# A nanobody against the ATP synthase epsilon chain

The target was the sodium-ion-specific ATP synthase epsilon chain from Thermosediminibacteraceae: MTFRFIMFSPSGSVEHDVTKLILPGLEGDIGVLARHAPEIIALRAGRLKVLGNDFEEYYSVGTGLVKVLPRETTVITEYFKRDGA

The starting binder was a 121-residue nanobody: QVQLQESGGGLVQAGGSLRLSCAASGTTVSRYIMGWYRQAPGKEREFVAAILKSGGKVYADSVKGRFTISRDNAKNTVYLQMNSLKPEDTAVYYCAVDLNNRFDEENFQYWGQGTQVTVSS

The site centred on the target's strands, from Phe8 to His16 and around Glu57 and Arg82, with their neighbouring loops. Nanobody Lys57 and Tyr59, in CDR2, made backbone hydrogen bonds with target Glu15 and Ser13, much as paired strands do. In the nanobody framework, Asp61 lay against target Pro10 and Ser11, and Lys64 against target Phe8.

Every structure here was predicted, and every binding outcome was computed from those structures rather than measured. Mutations always refer to the nanobody, numbered sequentially along its chain.

## CDR2 and the target's strands

Round 1 combined L52Y, S54N, G55S and G56A. Leu52 had rested on target Arg82, while Ser54 hydrogen-bonded to target His16 and Glu57 and lay against Phe55. Gly55 grazed that histidine, and Gly56 bonded to it through the backbone. The predicted interaction lost much of its strength against the running best, the starting design. No reliable pose emerged, perhaps because four larger side chains crowded the loop.

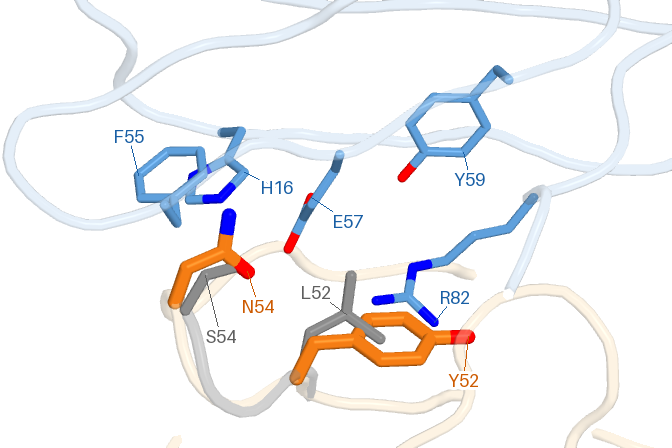
S54N and L52Y overlaid on the earlier pose near target His16, Glu57 and Arg82, with old side chains gray, new ones orange and target residues blue. In every panel, a dashed line is a polar contact in that particular model; some don't hold up in repeat predictions, and the text doesn't count them.

Round 2 paired G56I with K57G. The old residues had made backbone hydrogen bonds to target His16 and Glu15, respectively. Predicted affinity stood far below that of the running best, and the complex could not be placed with confidence. Moving the glycine along by one position may have changed the backbone shape those bonds required.

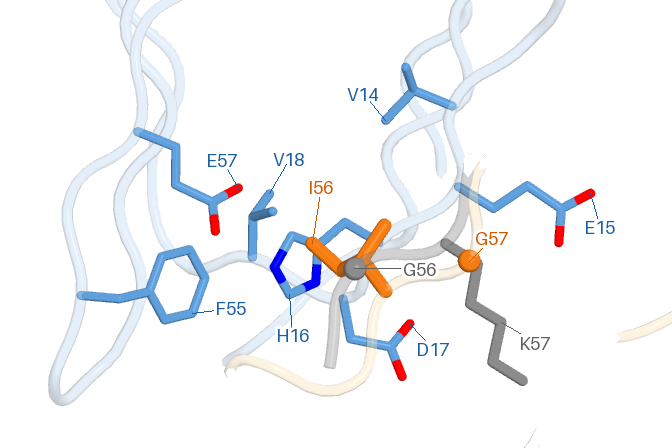
G56I and K57G overlaid on the earlier pose beside target Glu15 and His16.

Round 3 introduced L52E and F103Q, replacing two hydrophobic residues that had leaned on target Arg82. The variant was predicted to bind more strongly and became the running best. Glu52 formed a salt bridge with Arg82, Gln103 only brushed it, and nanobody Lys64 gained contact with target Ser13. The salt bridge plausibly outweighed repulsion from nearby target Glu57, although neither mutation was tested alone.

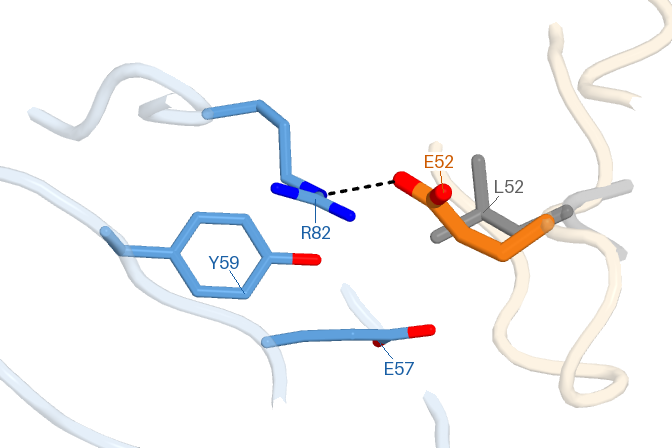
L52E with target Glu57, Tyr59 and Arg82.

Round 4 tried S54P and V58L. Ser54 had bonded to target His16 and Glu57, and Val58 had sat against target Val14. The modelled interaction weakened sharply against the running best, leaving no dependable pose. Proline has no hydroxyl or backbone NH and restricts the loop, which made it the likelier cause.

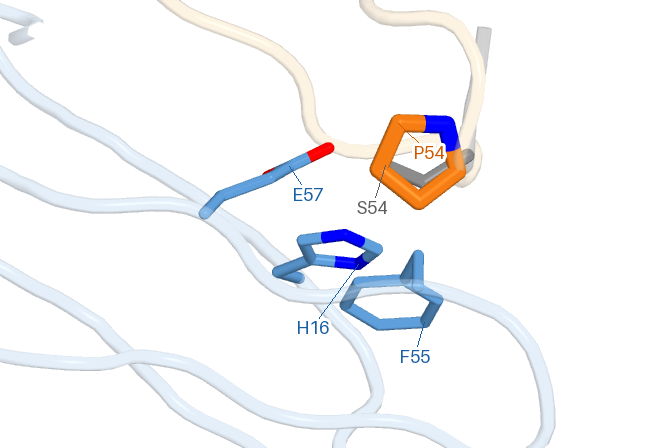
S54P overlaid on the earlier pose among target His16, Phe55 and Glu57.

Round 5 brought G55L, V58I, L99E and R102F. Gly55 had skimmed target His16 and Val58 had contacted target Val14, while Leu99 and Arg102 in CDR3 had no steady partners. Predicted affinity rose above that of the running best, and all four were carried forward.

Phe102 now lay against target Arg82, and Ile58 kept the Val14 contact. Leu55 still only skimmed His16, and Glu99 made no lasting contact. An aromatic ring suits an arginine's flat guanidinium group, and removing Arg102 may also have eased repulsion, but the credit could not be divided. The gain came even though nanobody Gly56 lost its bond to His16 and Lys64 its contact with Ser13.

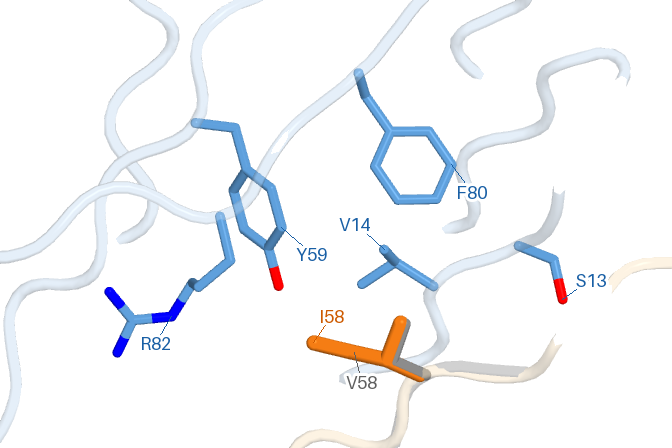
V58I with target Val14, Phe80 and Arg82.

## The patch around target His16 and Glu57

Round 6 combined S54I and G56F. Ser54 had kept its two polar partners, while Gly56 only grazed target Glu15 and His16. The variant was expected to bind far less strongly than the running best, and no convincing complex formed. Isoleucine could not replace serine's hydroxyl, and the added ring may have lacked room.

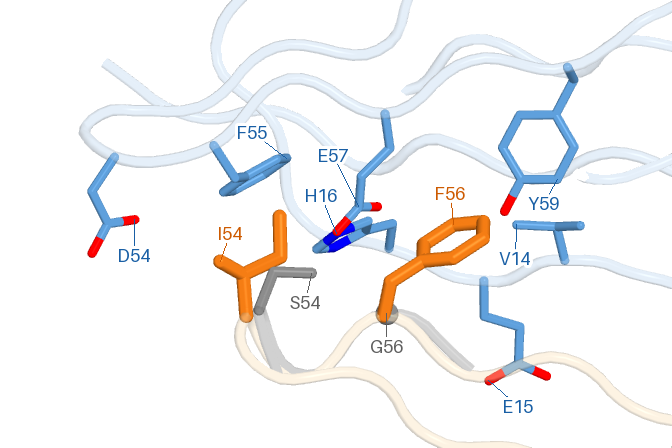
G56F and S54I overlaid on the earlier pose near target Glu15, His16 and Glu57.

Round 7 made E52Y, S54Y, G56Q and Y59H. Glu52 had paired with target Arg82, Ser54 had bonded to His16 and Glu57, and Gly56 had brushed Glu15 and His16. Nanobody Tyr59 had rested on target Glu15, its backbone bonded to Ser13. The computed interaction lost a great deal of strength against the running best, and the pose became uncertain. Giving up the salt bridge while adding bulk offered one explanation.

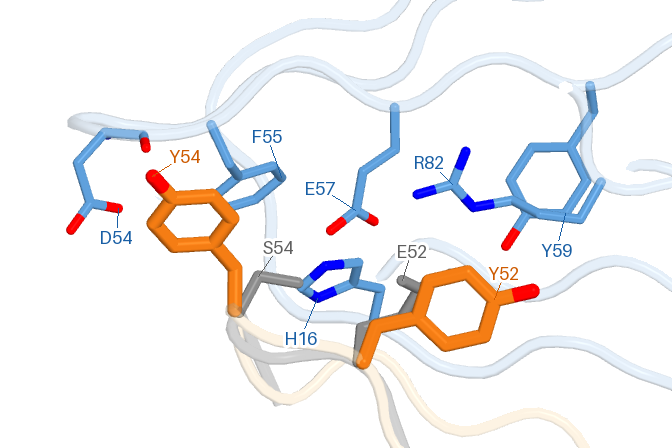
S54Y and E52Y overlaid on the earlier pose near target His16, Glu57 and Arg82.

Round 8 tested E52G, S54N, Y59A and E105Y. The first three altered the same contacts with target Arg82, His16, Glu57 and Glu15, while Glu105 had just reached target Lys81. Modelled affinity stood far below that of the running best, with no trustworthy pose. Glycine and alanine stripped away contacting side chains, and asparagine, though polar, may not have reproduced serine's geometry.

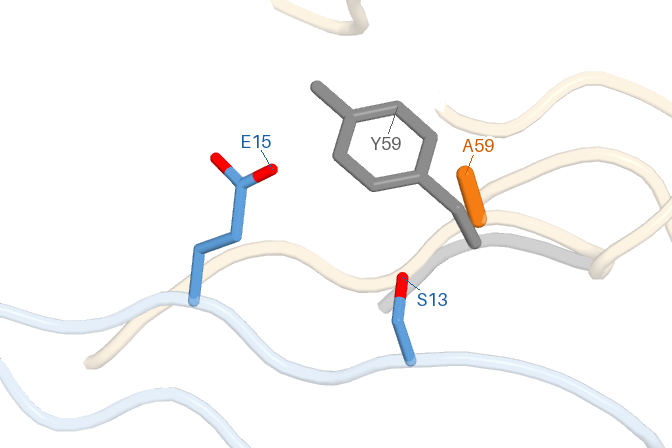
Y59A overlaid on the earlier pose beside target Ser13 and Glu15.

## CDR3 and target Arg82, alongside CDR2

Round 9 paired S54Y with F102E. Ser54 had sat among target His16, Phe55 and Glu57, and Phe102 against target Arg82. The variant was predicted to bind much less strongly than the running best and found no settled pose. Glutamate might in principle pair with the arginine, but any benefit could have been masked by the tyrosine's bulk.

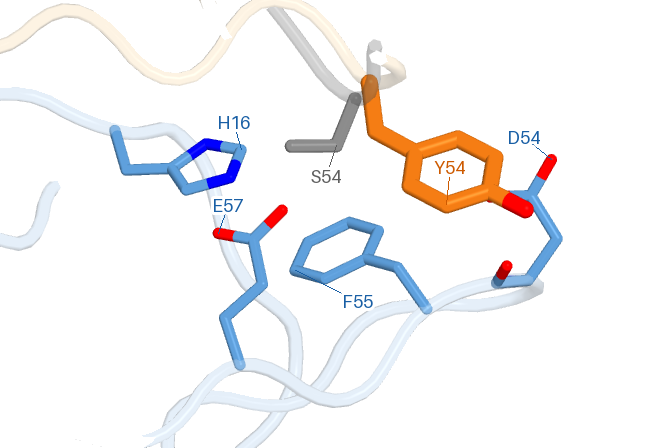
S54Y overlaid on the earlier pose among target His16, Phe55 and Glu57.

Round 10 combined S54N, N101L, F102R and E105R. Besides the contacts of Ser54 and Phe102 just described, Asn101 had grazed target Arg82 and Glu105 target Lys81. The predicted interaction was far weaker than that of the running best, and its geometry was unresolved. Two new arginines near those basic residues may have compounded the loss of the serine.

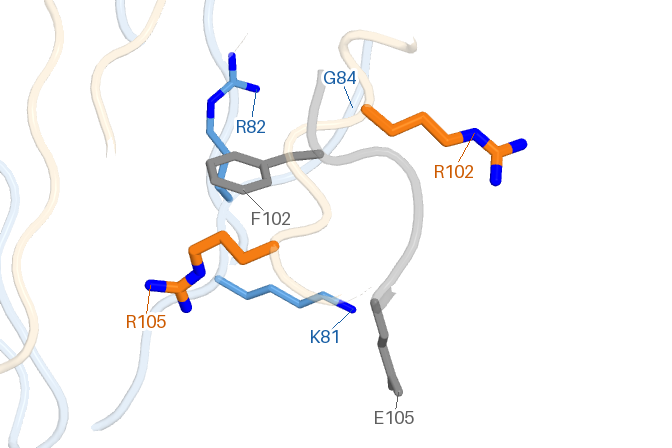
F102R and E105R overlaid on the earlier pose near target Lys81, Arg82 and Gly84.

Round 11 introduced I33T in CDR1 and E106D in CDR3, where neither old residue had held a steady target contact. Computed affinity stood above that of the running best, and both mutations were kept. The new residues had no steady contacts either, although nanobody Ile58 gained one with target Arg82. The loops may have settled differently, but direct contacts did not explain the gain.

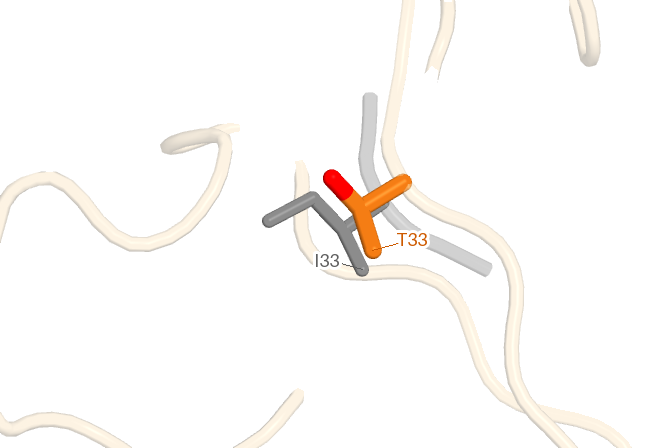
I33T, with no target residue close enough to be drawn.

Round 12 tried F102R and Q103S. Phe102 had lain on target Arg82 and by now also made a backbone hydrogen bond to target Gly84, which Gln103 lightly touched. The variant was expected to bind far less strongly than the running best.

Arg102 merely skimmed target Arg82, Asp83 and Gly84, without the backbone bond. Ser103 reached Arg82, but Ile58 lost its contact there. With CDR2 unmutated, this was clearer evidence that Arg82 preferred an aromatic neighbour to another positive charge, though Q103S could have contributed.

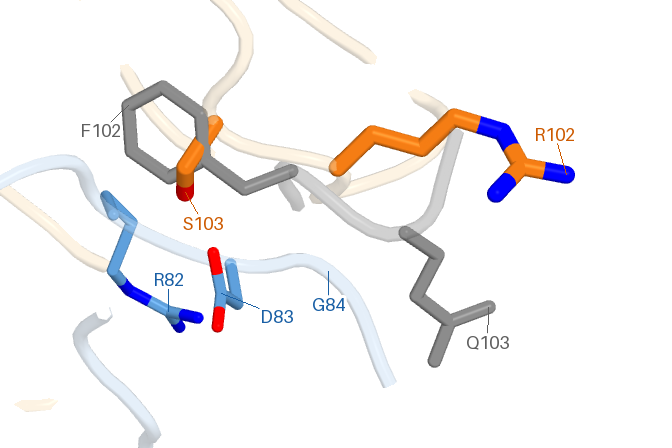
F102R and Q103S with target Arg82, Asp83 and Gly84.

## The CDR2 turn and its flanking residues

Round 13 made E52M, S54G, G56K and N101G. Glu52 had paired with target Arg82, which Asn101 brushed, and Ser54 and Gly56 had both lain by target His16. The modelled interaction lost much of the running best's strength and had no credible pose. Methionine gave up the charge pair and glycine at 54 the hydroxyl, suggesting that smallness alone was not enough there.

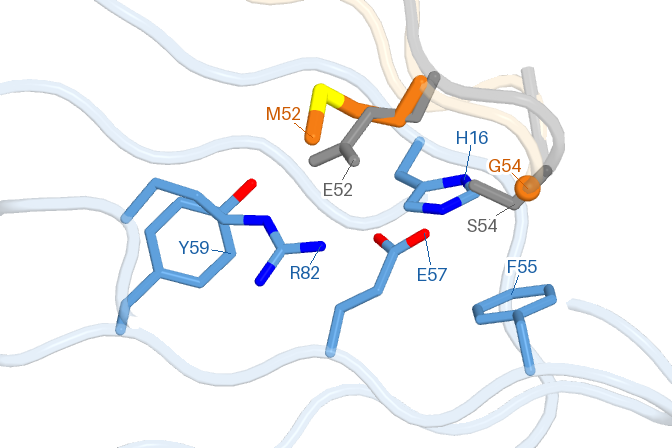
E52M and S54G overlaid on the earlier pose near target His16, Glu57 and Arg82.

Round 14 paired S54I with G56H, replacing the serine bonded to target His16 and Glu57 and the glycine grazing Glu15 and His16. Predicted affinity fell far below that of the running best, without a reliable pose. A polar ring at 56 fared like the phenylalanine of round 6, implicating either bulk there or the shared S54I.

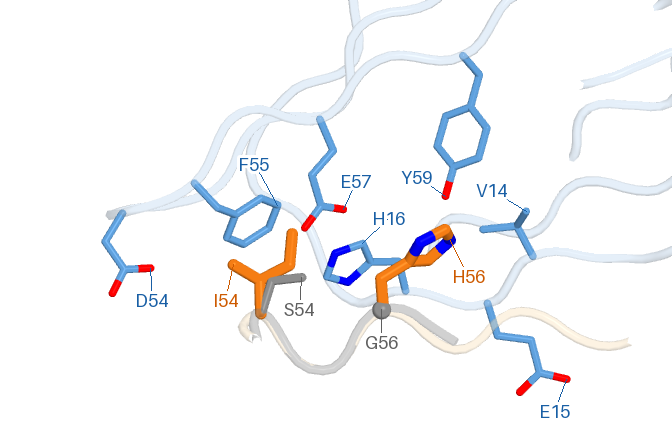
S54I and G56H overlaid on the earlier pose near target Glu15, His16 and Glu57.

Round 15 combined S54N and Y59K. The serine had bridged target His16 and Glu57, and the tyrosine had covered target Glu15 while bonding to the Ser13 backbone. The variant was predicted to bind much less strongly than the running best, and its placement was doubtful. Any attraction between lysine and Glu15 apparently could not offset losing the ring and the serine.

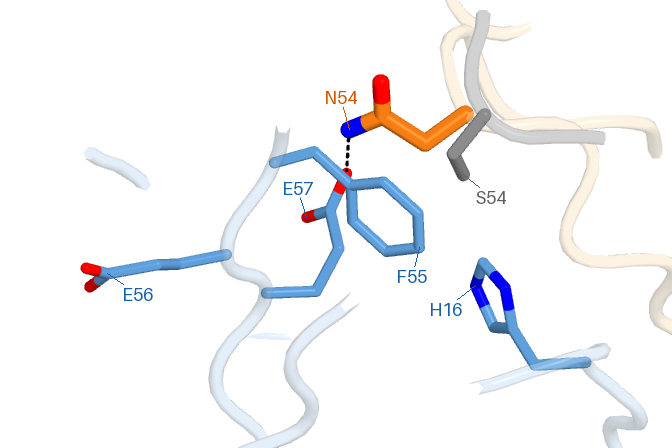
S54N with target His16, Phe55 and Glu57.

Round 16 tested S54Y and I58G. Ser54 had retained its usual partners, and Ile58 had nestled against target Val14, Phe80 and Arg82. The computed interaction weakened greatly against the running best, and no pose could be trusted. The pair probably crowded a polar spot while emptying a largely hydrophobic one.

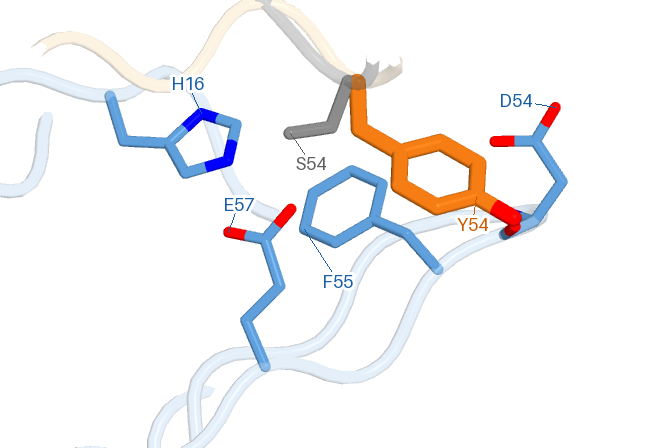
S54Y overlaid on the earlier pose among target His16, Phe55 and Glu57.

## The whole interface

The best design came from round 11 and carried I33T, L52E, G55L, V58I, L99E, R102F, F103Q and E106D. It had a confidently modelled interface and was predicted to bind far more strongly than the starting nanobody.

Its sequence was: QVQLQESGGGLVQAGGSLRLSCAASGTTVSRYTMGWYRQAPGKEREFVAAIEKSLGKIYADSVKGRFTISRDNAKNTVYLQMNSLKPEDTAVYYCAVDENNFQDEDNFQYWGQGTQVTVSS

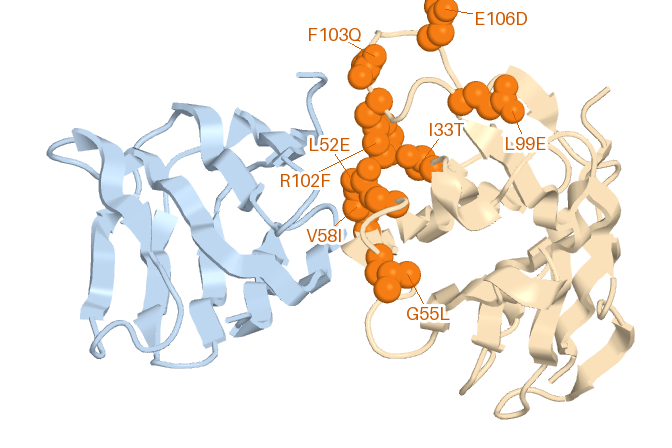
The final complex, with the target pale blue, the nanobody pale orange and side chains that differ from the start as orange spheres.

The predictions favored a binder that kept its strand pairing, with nanobody Lys57 and Tyr59 bonded to the backbone of target Glu15 and Ser13, and framework Asp61 and Lys64 resting on the target's Phe8 to Ser13 stretch. They favored surrounding target Arg82 with an acidic side chain at 52, an aromatic one at 102, and a branched hydrophobic one at 58 that also reached Val14 and Phe80.

They also favored a small hydroxyl-bearing serine at 54, facing target His16 and Glu57, and a glycine at 56. Every variant that replaced either lost its pose, although each carried other mutations too. The changes to avoid, on this evidence, were replacing those two residues, trimming the side chains at 52, 58 or 59, and bringing positive charge up to target Arg82.